# Nanobody Recognition of a Bacterial Ferritin

The target is ferritin from an unclassified Candidatus Margulisiibacteriota bacterium.

Target sequence: MDNSTLISILNSLIQLDFDADEGYHQAMKQTKDKVIHGQLGTFCADHERHIANLTVLVRSYGGIPVEPVQDINGIFIEGYTRLRRSTGTEGLLQAVESNEKITNREYKAAADMDLPLNVKSVIEINFADEKRHLGYLNSALAKRIWEQGRRAA

Starting nanobody (both chains numbered sequentially): QVQLVESGGGLVQAGGSLRLSCAASGFTISRLTVGWYRQAPGKEREFVAAINVRFGLTYYADSVKGRFTISRDNAKNTVYLQMNSLKPEDTAVYYCAVSRLFLRLNEDDAEYWGQGTQVTVSS

All structures and binding effects described here are computed predictions, not laboratory measurements.

## 1. p.Phe55Leu/p.Leu103Met

With p.Phe55Leu/p.Leu103Met, predicted affinity falls. In the starting nanobody, Phe55 of CDR2 rests against target Asn11, Ser12 and Val66. Leu103 of CDR3 lies on target Glu106, Ala109, Ala110 and Met113, and its backbone hydrogen-bonds to that glutamate. Both replacements remain hydrophobic, so shape may matter, but the candidate has no reliable pose to show which mutation is responsible.

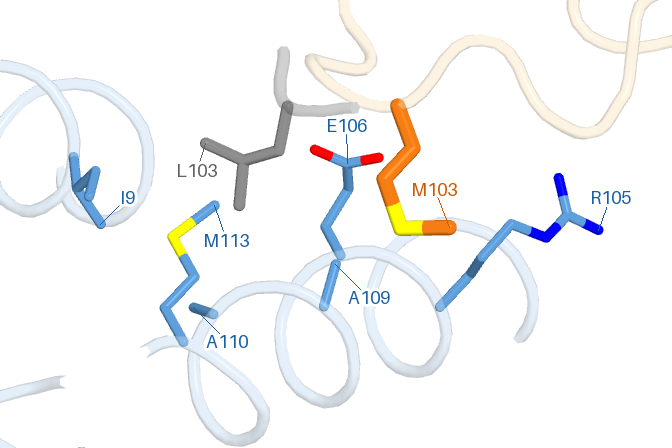
The p.Leu103Met site near target Glu106, Ala110 and Met113, with the old side chain gray, the new one orange and target residues blue. Here and below, any dashes link polar atoms that lie close in one sampled model; the description keeps to bonds found in a majority of the models.

## 2. p.Phe102Gln/p.Arg104Asn

The CDR3 pair p.Phe102Gln/p.Arg104Asn is expected to enhance affinity. Gln102 keeps a backbone hydrogen bond to target Glu106 but gives up the phenylalanine's packing against target Ser12, Gln15, Leu16 and Ile75. Whereas Arg104 had no stable partner, Asn104 adds a backbone hydrogen bond to Glu106. Binder Asn52 also gains a bond to target Ser12, and binder Phe27 meets target Phe76. These gains may outweigh the lost packing, though neither mutation is tested alone. Both are carried forward.

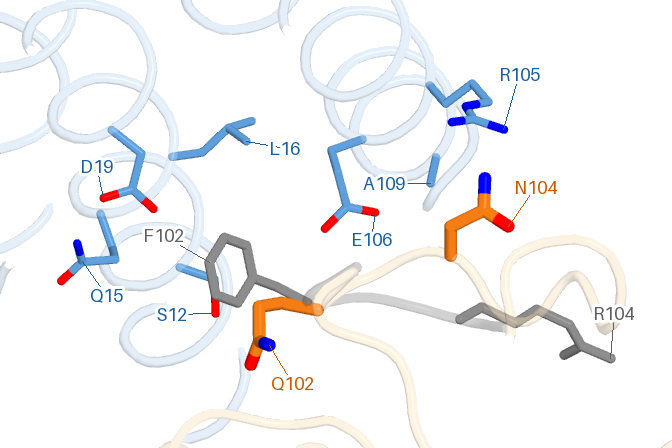
The p.Phe102Gln/p.Arg104Asn sites beside target Gln15, Leu16, Arg105 and Glu106.

## 3. p.Thr28Leu/p.Leu103Asp

The candidate p.Thr28Leu/p.Leu103Asp ranks far worse than the best design so far and cannot be placed with confidence. Thr28 of CDR1 only grazed target Asn73, while Leu103 sat among target Ile9, Leu13, Ala110 and Met113. Putting a carboxylate in that nonpolar patch, close to the target's acidic Glu106, is the likelier problem.

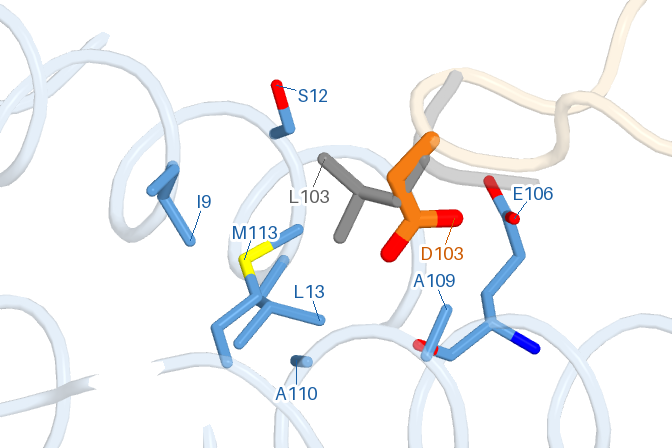
The p.Leu103Asp variant overlaid on the earlier pose, among target Ile9, Leu13, Glu106 and Met113.

## 4. p.Asn52Tyr/p.Phe55Leu

Changing CDR2 by p.Asn52Tyr/p.Phe55Leu gives a poorer predicted binder. Asn52 hydrogen-bonded to target Ser12, which the bulkier tyrosine merely brushes. Leu55 still touches Ser12 but loses the phenylalanine's contact with target Asn11 and Val66 and its backbone bond to Ser8. Binder Leu57 also leaves target Thr5 and Ile9, suggesting a looser hold on this helix.

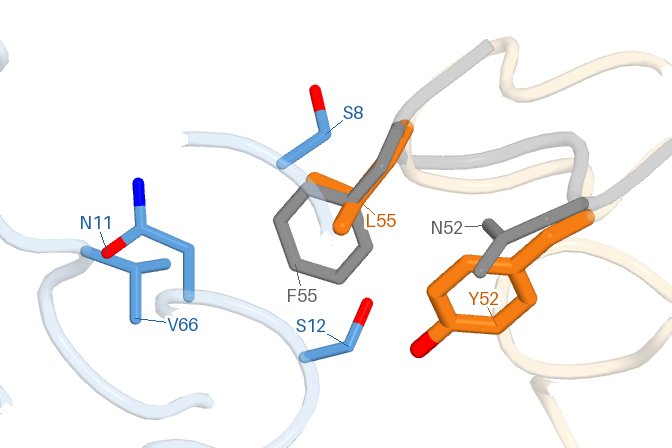
The p.Asn52Tyr/p.Phe55Leu sites with target Ser8, Asn11, Ser12 and Val66.

## 5. p.Gln102Tyr/p.Asp108Glu

Predicted affinity rises sharply with p.Gln102Tyr/p.Asp108Glu. Tyr102 retains the backbone bond to target Glu106, restores aromatic packing against target Ser12, Gln15, Leu16 and Ile75, and adds a hydrogen bond to Asp19. A ring tipped with a hydroxyl seems well suited to a partly nonpolar site with an acid at its edge. Binder Arg100 and Leu101 also engage the target loop from Asn73 to Ile75, although some CDR1 packing is lost.

Binder residue 108 makes no lasting contact as either acid, so tyrosine is the probable, though not isolated, cause. This candidate becomes the best design so far.

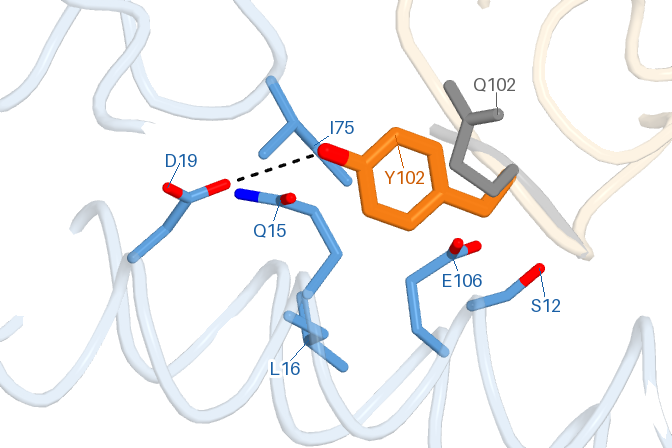
The p.Gln102Tyr site with target Ser12, Gln15, Leu16, Asp19 and Ile75.

## 6. p.Phe55Leu/p.Tyr59Phe

The combination p.Phe55Leu/p.Tyr59Phe is expected to reduce affinity. Phe55 spanned target Asn11, Ser12, Gln15 and Val66, but leucine reaches only Gln15. Phe59 settles on target Ser8 and Ile9, where tyrosine had only skimmed Met113. Binder Arg54 trades its hydrogen bond to target Gln15 for a salt bridge with Asp19. The new contacts apparently do not make up for those lost.

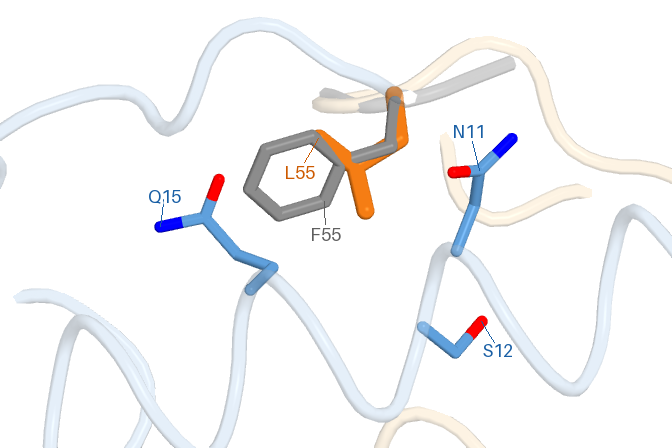
The p.Phe55Leu site near target Asn11, Ser12 and Gln15, with the old binder overlaid on the new pose.

## 7. p.Arg100Ile/p.Leu103Arg

The candidate p.Arg100Ile/p.Leu103Arg is a far poorer predicted binder, with no dependable pose. Arg100 hydrogen-bonded to the backbone of target Asn73 and lay against Gly74 and Ile77, and an isoleucine side chain cannot donate such a bond. Arg103 brings charge to the patch formed by target Leu13, Ala110 and Met113. Either change could be costly.

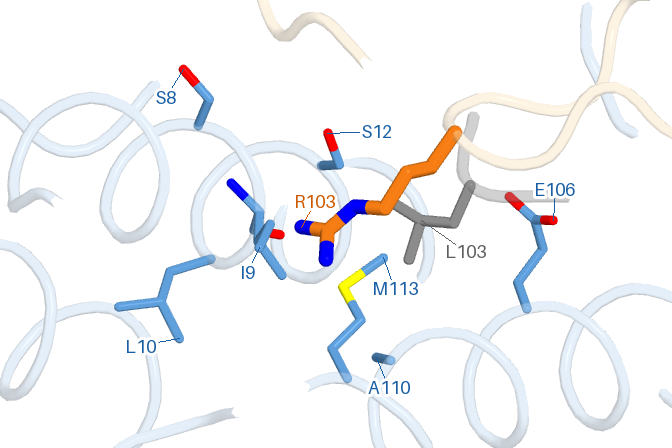
The p.Leu103Arg variant overlaid on the earlier pose, near target Ile9, Glu106, Ala110 and Met113.

## 8. p.Tyr102Trp/p.Asn106Ala

After p.Tyr102Trp/p.Asn106Ala, the design ranks worse. Tryptophan covers the same target residues as tyrosine but lacks the bond to Asp19, and binder Phe55 slips off target Val66. Binder Asn106 had only marginal contact with target Arg105, and alanine has no stable partner. The result suggests that a larger ring is no substitute for a well-placed hydroxyl.

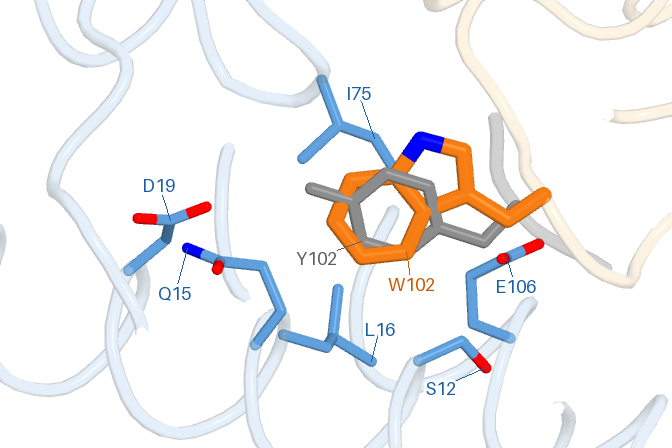
The p.Tyr102Trp site with target Gln15, Leu16, Asp19 and Ile75.

## 9. p.Arg54Thr/p.Leu103Lys

Predicted affinity falls steeply with p.Arg54Thr/p.Leu103Lys, and the model finds no convincing pose. Arg54 of CDR2 lay against target Gln15 and hydrogen-bonded to it, a reach that threonine probably lacks. Lys103 might seem a partner for target Glu106, but leucine bonded to that residue through its backbone, leaving its side chain in largely nonpolar surroundings.

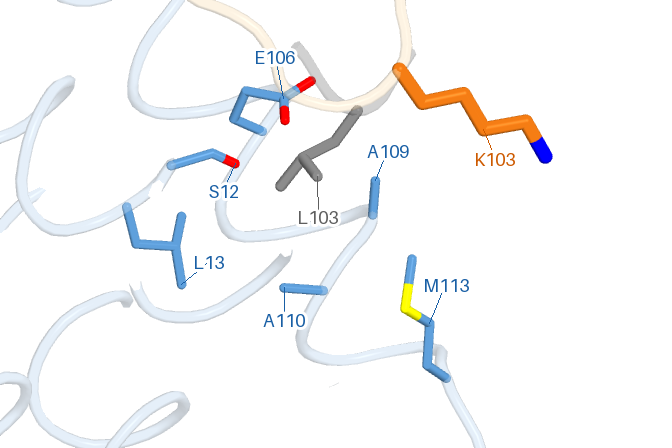
The p.Leu103Lys site with target Leu13, Glu106, Ala110 and Met113.

## 10. p.Tyr59Glu/p.Arg100Lys

The pair p.Tyr59Glu/p.Arg100Lys yields a poorer predicted binder. Glu59 loses the tyrosine's faint contact with target Met113. Lys100 keeps the positive charge but rests on target Ile75, abandoning Asn73, Gly74 and Ile77. The salt bridge from binder Arg31 to target Asp71 also disappears. Arginine's flat guanidinium group may therefore matter more than its charge alone.

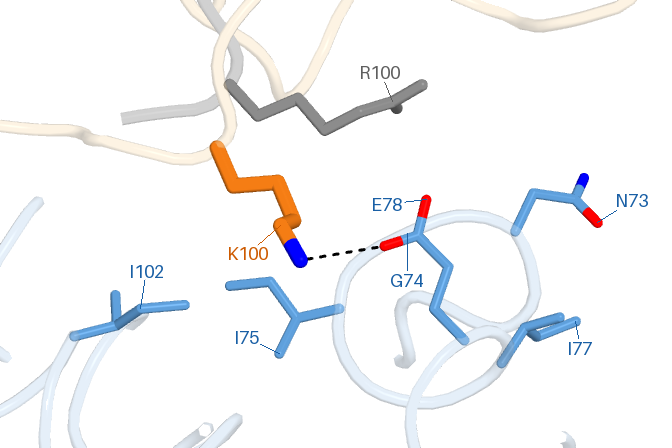
The p.Arg100Lys site with target Asn73, Gly74, Ile75 and Ile77.

## 11. p.Arg31Val/p.Phe55Asn

Introducing p.Arg31Val/p.Phe55Asn is expected to reduce affinity greatly. Val31 in CDR1 cannot form the salt bridge to target Asp71, and the small, polar Asn55 keeps none of the ring's contacts. The nanobody shifts, and its Arg54 and Arg100 lose their bonds to target Gln15 and Asn73. The replaced side chains may both help hold the pose.

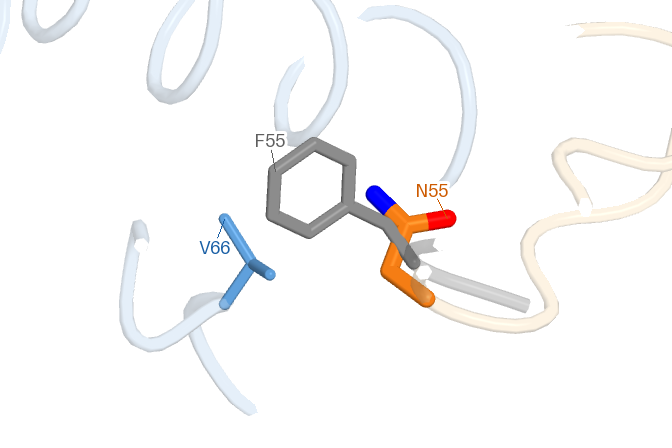
The p.Phe55Asn site near target Val66, with the old binder overlaid on the new pose.

## 12. p.Arg54Phe/p.Tyr102Glu

With p.Arg54Phe/p.Tyr102Glu, the candidate ranks far worse and its placement is uncertain. A phenylalanine side chain cannot reproduce the hydrogen bond from Arg54 to target Gln15. Glu102 removes the ring from target Leu16 and Ile75 and would put a negative charge near Asp19, where repulsion is plausible.

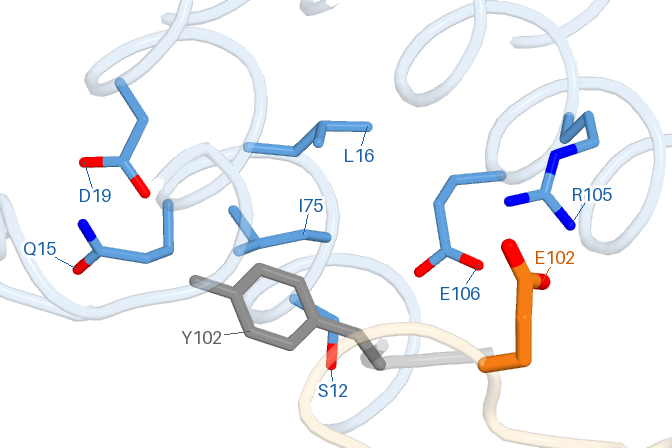
The p.Tyr102Glu variant overlaid on the earlier pose, near target Leu16, Asp19, Ile75 and Glu106.

## 13. p.Phe55Leu/p.Asn106Phe

A large fall in predicted affinity follows p.Phe55Leu/p.Asn106Phe. Leu55 again touches only target Gln15, while binder Phe106 finds no stable partner. Binder Arg54 moves from target Gln15 to Asp71, and binder Arg100 releases Asn73. These losses resemble those of candidate 6, and the contacts do not explain why the penalty is larger here.

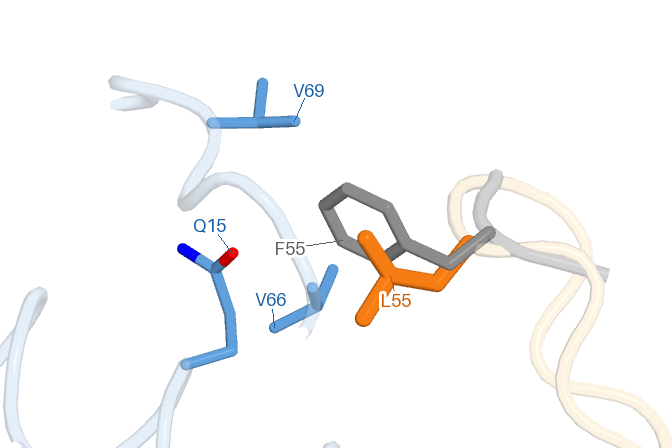
The p.Phe55Leu site near target Gln15, Val66 and Val69, with the old binder overlaid on the new pose.

## 14. p.Tyr59Pro/p.Arg100Trp

The mutations p.Tyr59Pro/p.Arg100Trp make a much poorer predicted binder. Trp100 covers target Gly74, Ile75 and Ile77 but forfeits the bond to Asn73. Further along CDR3, Tyr102 leaves target Leu16, and Asn104 loses hydrogen bonds to target Arg105 and Glu106. Pro59 makes no stable contact and may distort the strand at the end of CDR2, so the cause remains ambiguous.

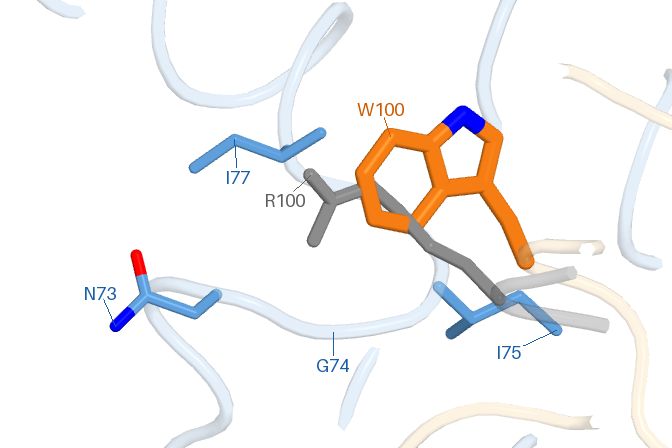
The p.Arg100Trp site with target Asn73, Gly74, Ile75 and Ile77.

## 15. p.Arg54Asn/p.Tyr102Ala

Shortening both side chains through p.Arg54Asn/p.Tyr102Ala lowers predicted affinity. Asn54 no longer reaches target Gln15, and Ala102 retains only the backbone bond to target Glu106. The pose shifts, bringing binder Leu32 and Arg100 onto target Phe76. This alternative packing may offset part of the loss.

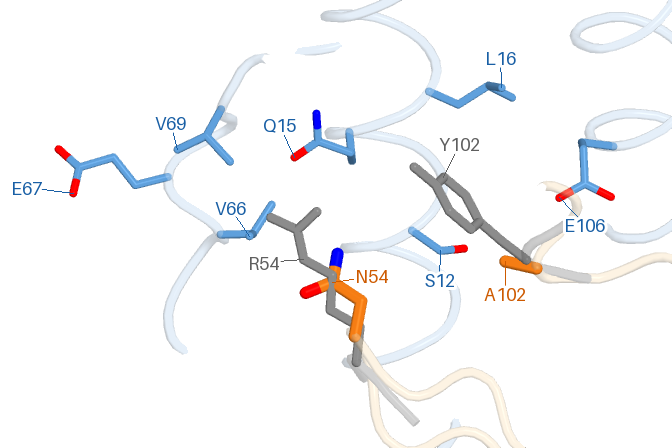
The p.Arg54Asn/p.Tyr102Ala sites with target Ser12, Gln15, Leu16 and Glu106.

## 16. p.Tyr102Arg/p.Leu103Arg

The candidate p.Tyr102Arg/p.Leu103Arg ranks far worse, and no trustworthy pose emerges. The tyrosine and leucine together covered target Leu13, Leu16, Ile75, Ala110 and Met113. Although the target's Asp19 and Glu106 are nearby, they probably cannot repay the cost of stripping water from adjacent arginines on this surface.

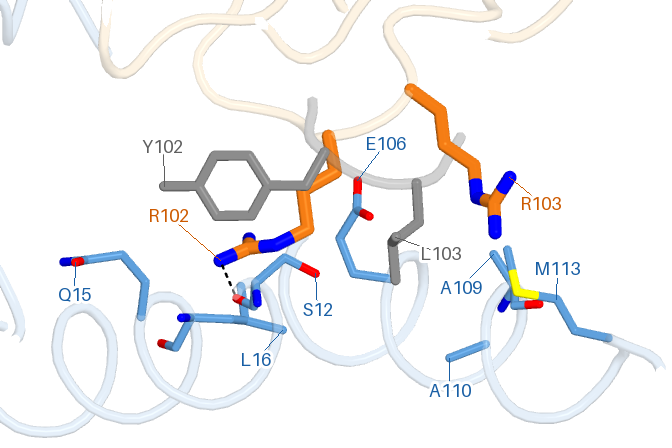
The p.Tyr102Arg/p.Leu103Arg variant overlaid on the earlier pose, near target Leu16, Glu106, Ala110 and Met113.

## 17. p.Tyr102Ser/p.Asp109Ser

With p.Tyr102Ser/p.Asp109Ser, predicted affinity falls markedly. Ser102 keeps the backbone bond to target Glu106, but it loses the ring's packing and its hydroxyl appears too close to the backbone to reach Asp19. Binder Ser109 gives up the aspartate's salt bridge to target Arg105, and binder Asn104 loses bonds to Arg105 and Glu106. Both mutations plausibly contribute.

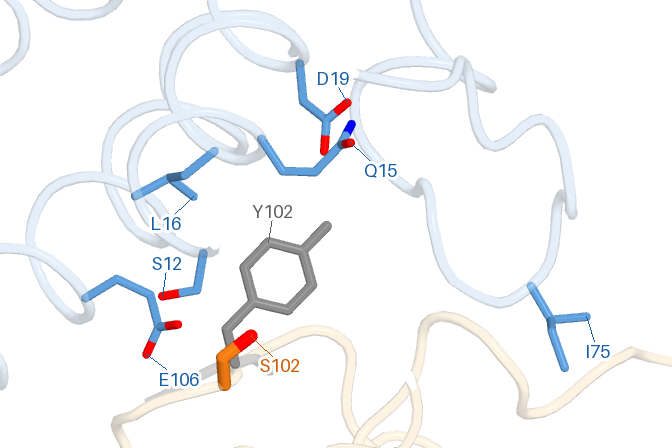
The p.Tyr102Ser site with target Gln15, Leu16, Asp19 and Ile75.

## The final design

Candidate 5 is the best overall. It differs from the start by p.Phe102Tyr/p.Arg104Asn/p.Asp108Glu, ranks far better, and has a confidently predicted interface.

Final sequence: QVQLVESGGGLVQAGGSLRLSCAASGFTISRLTVGWYRQAPGKEREFVAAINVRFGLTYYADSVKGRFTISRDNAKNTVYLQMNSLKPEDTAVYYCAVSRLYLNLNEEDAEYWGQGTQVTVSS

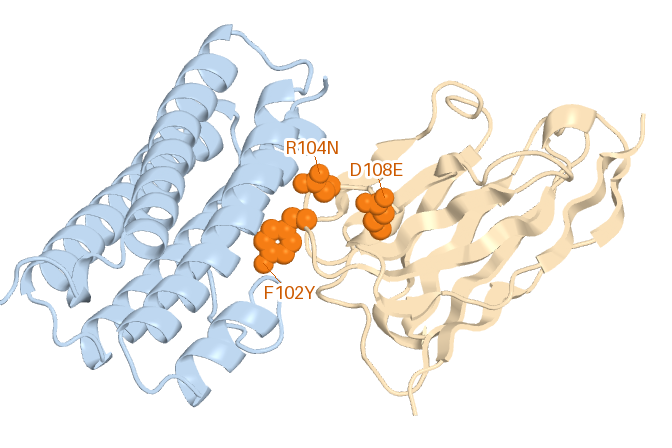
The final complex, with the target pale blue, the binder pale orange and the side chains that differ from the start shown as orange spheres.

## What this target wants from a binder

The predictions favor an interface centered on CDR3, though paired mutations make each residue's role an inference. Binder position 102 does best with tyrosine, which packs against target Ser12, Gln15, Leu16 and Ile75 while bonding to Asp19. Position 103 favors leucine against target Leu13, Ala110 and Met113. The backbones of binder residues 102 to 104 bond to target Glu106, and Asn104 adds further hydrogen bonds to Glu106 and Arg105.

Around this core, the models favor phenylalanine at binder position 55, spanning the target's Asn11 to Gln15 stretch and Val66, with Leu57 beside it on target Ser8 and Ile9. Binder arginines at 31, 54 and 100 reach target Asp71, Gln15 and the Asn73 backbone, respectively, while binder Asp109 pairs with target Arg105.

The predictions argue against charged side chains at binder positions 102 and 103, very small ones at 102, and loss of the ring at 55. They also caution against conservative-looking swaps, since candidates carrying Met103, Lys100 or Trp102 all rank worse.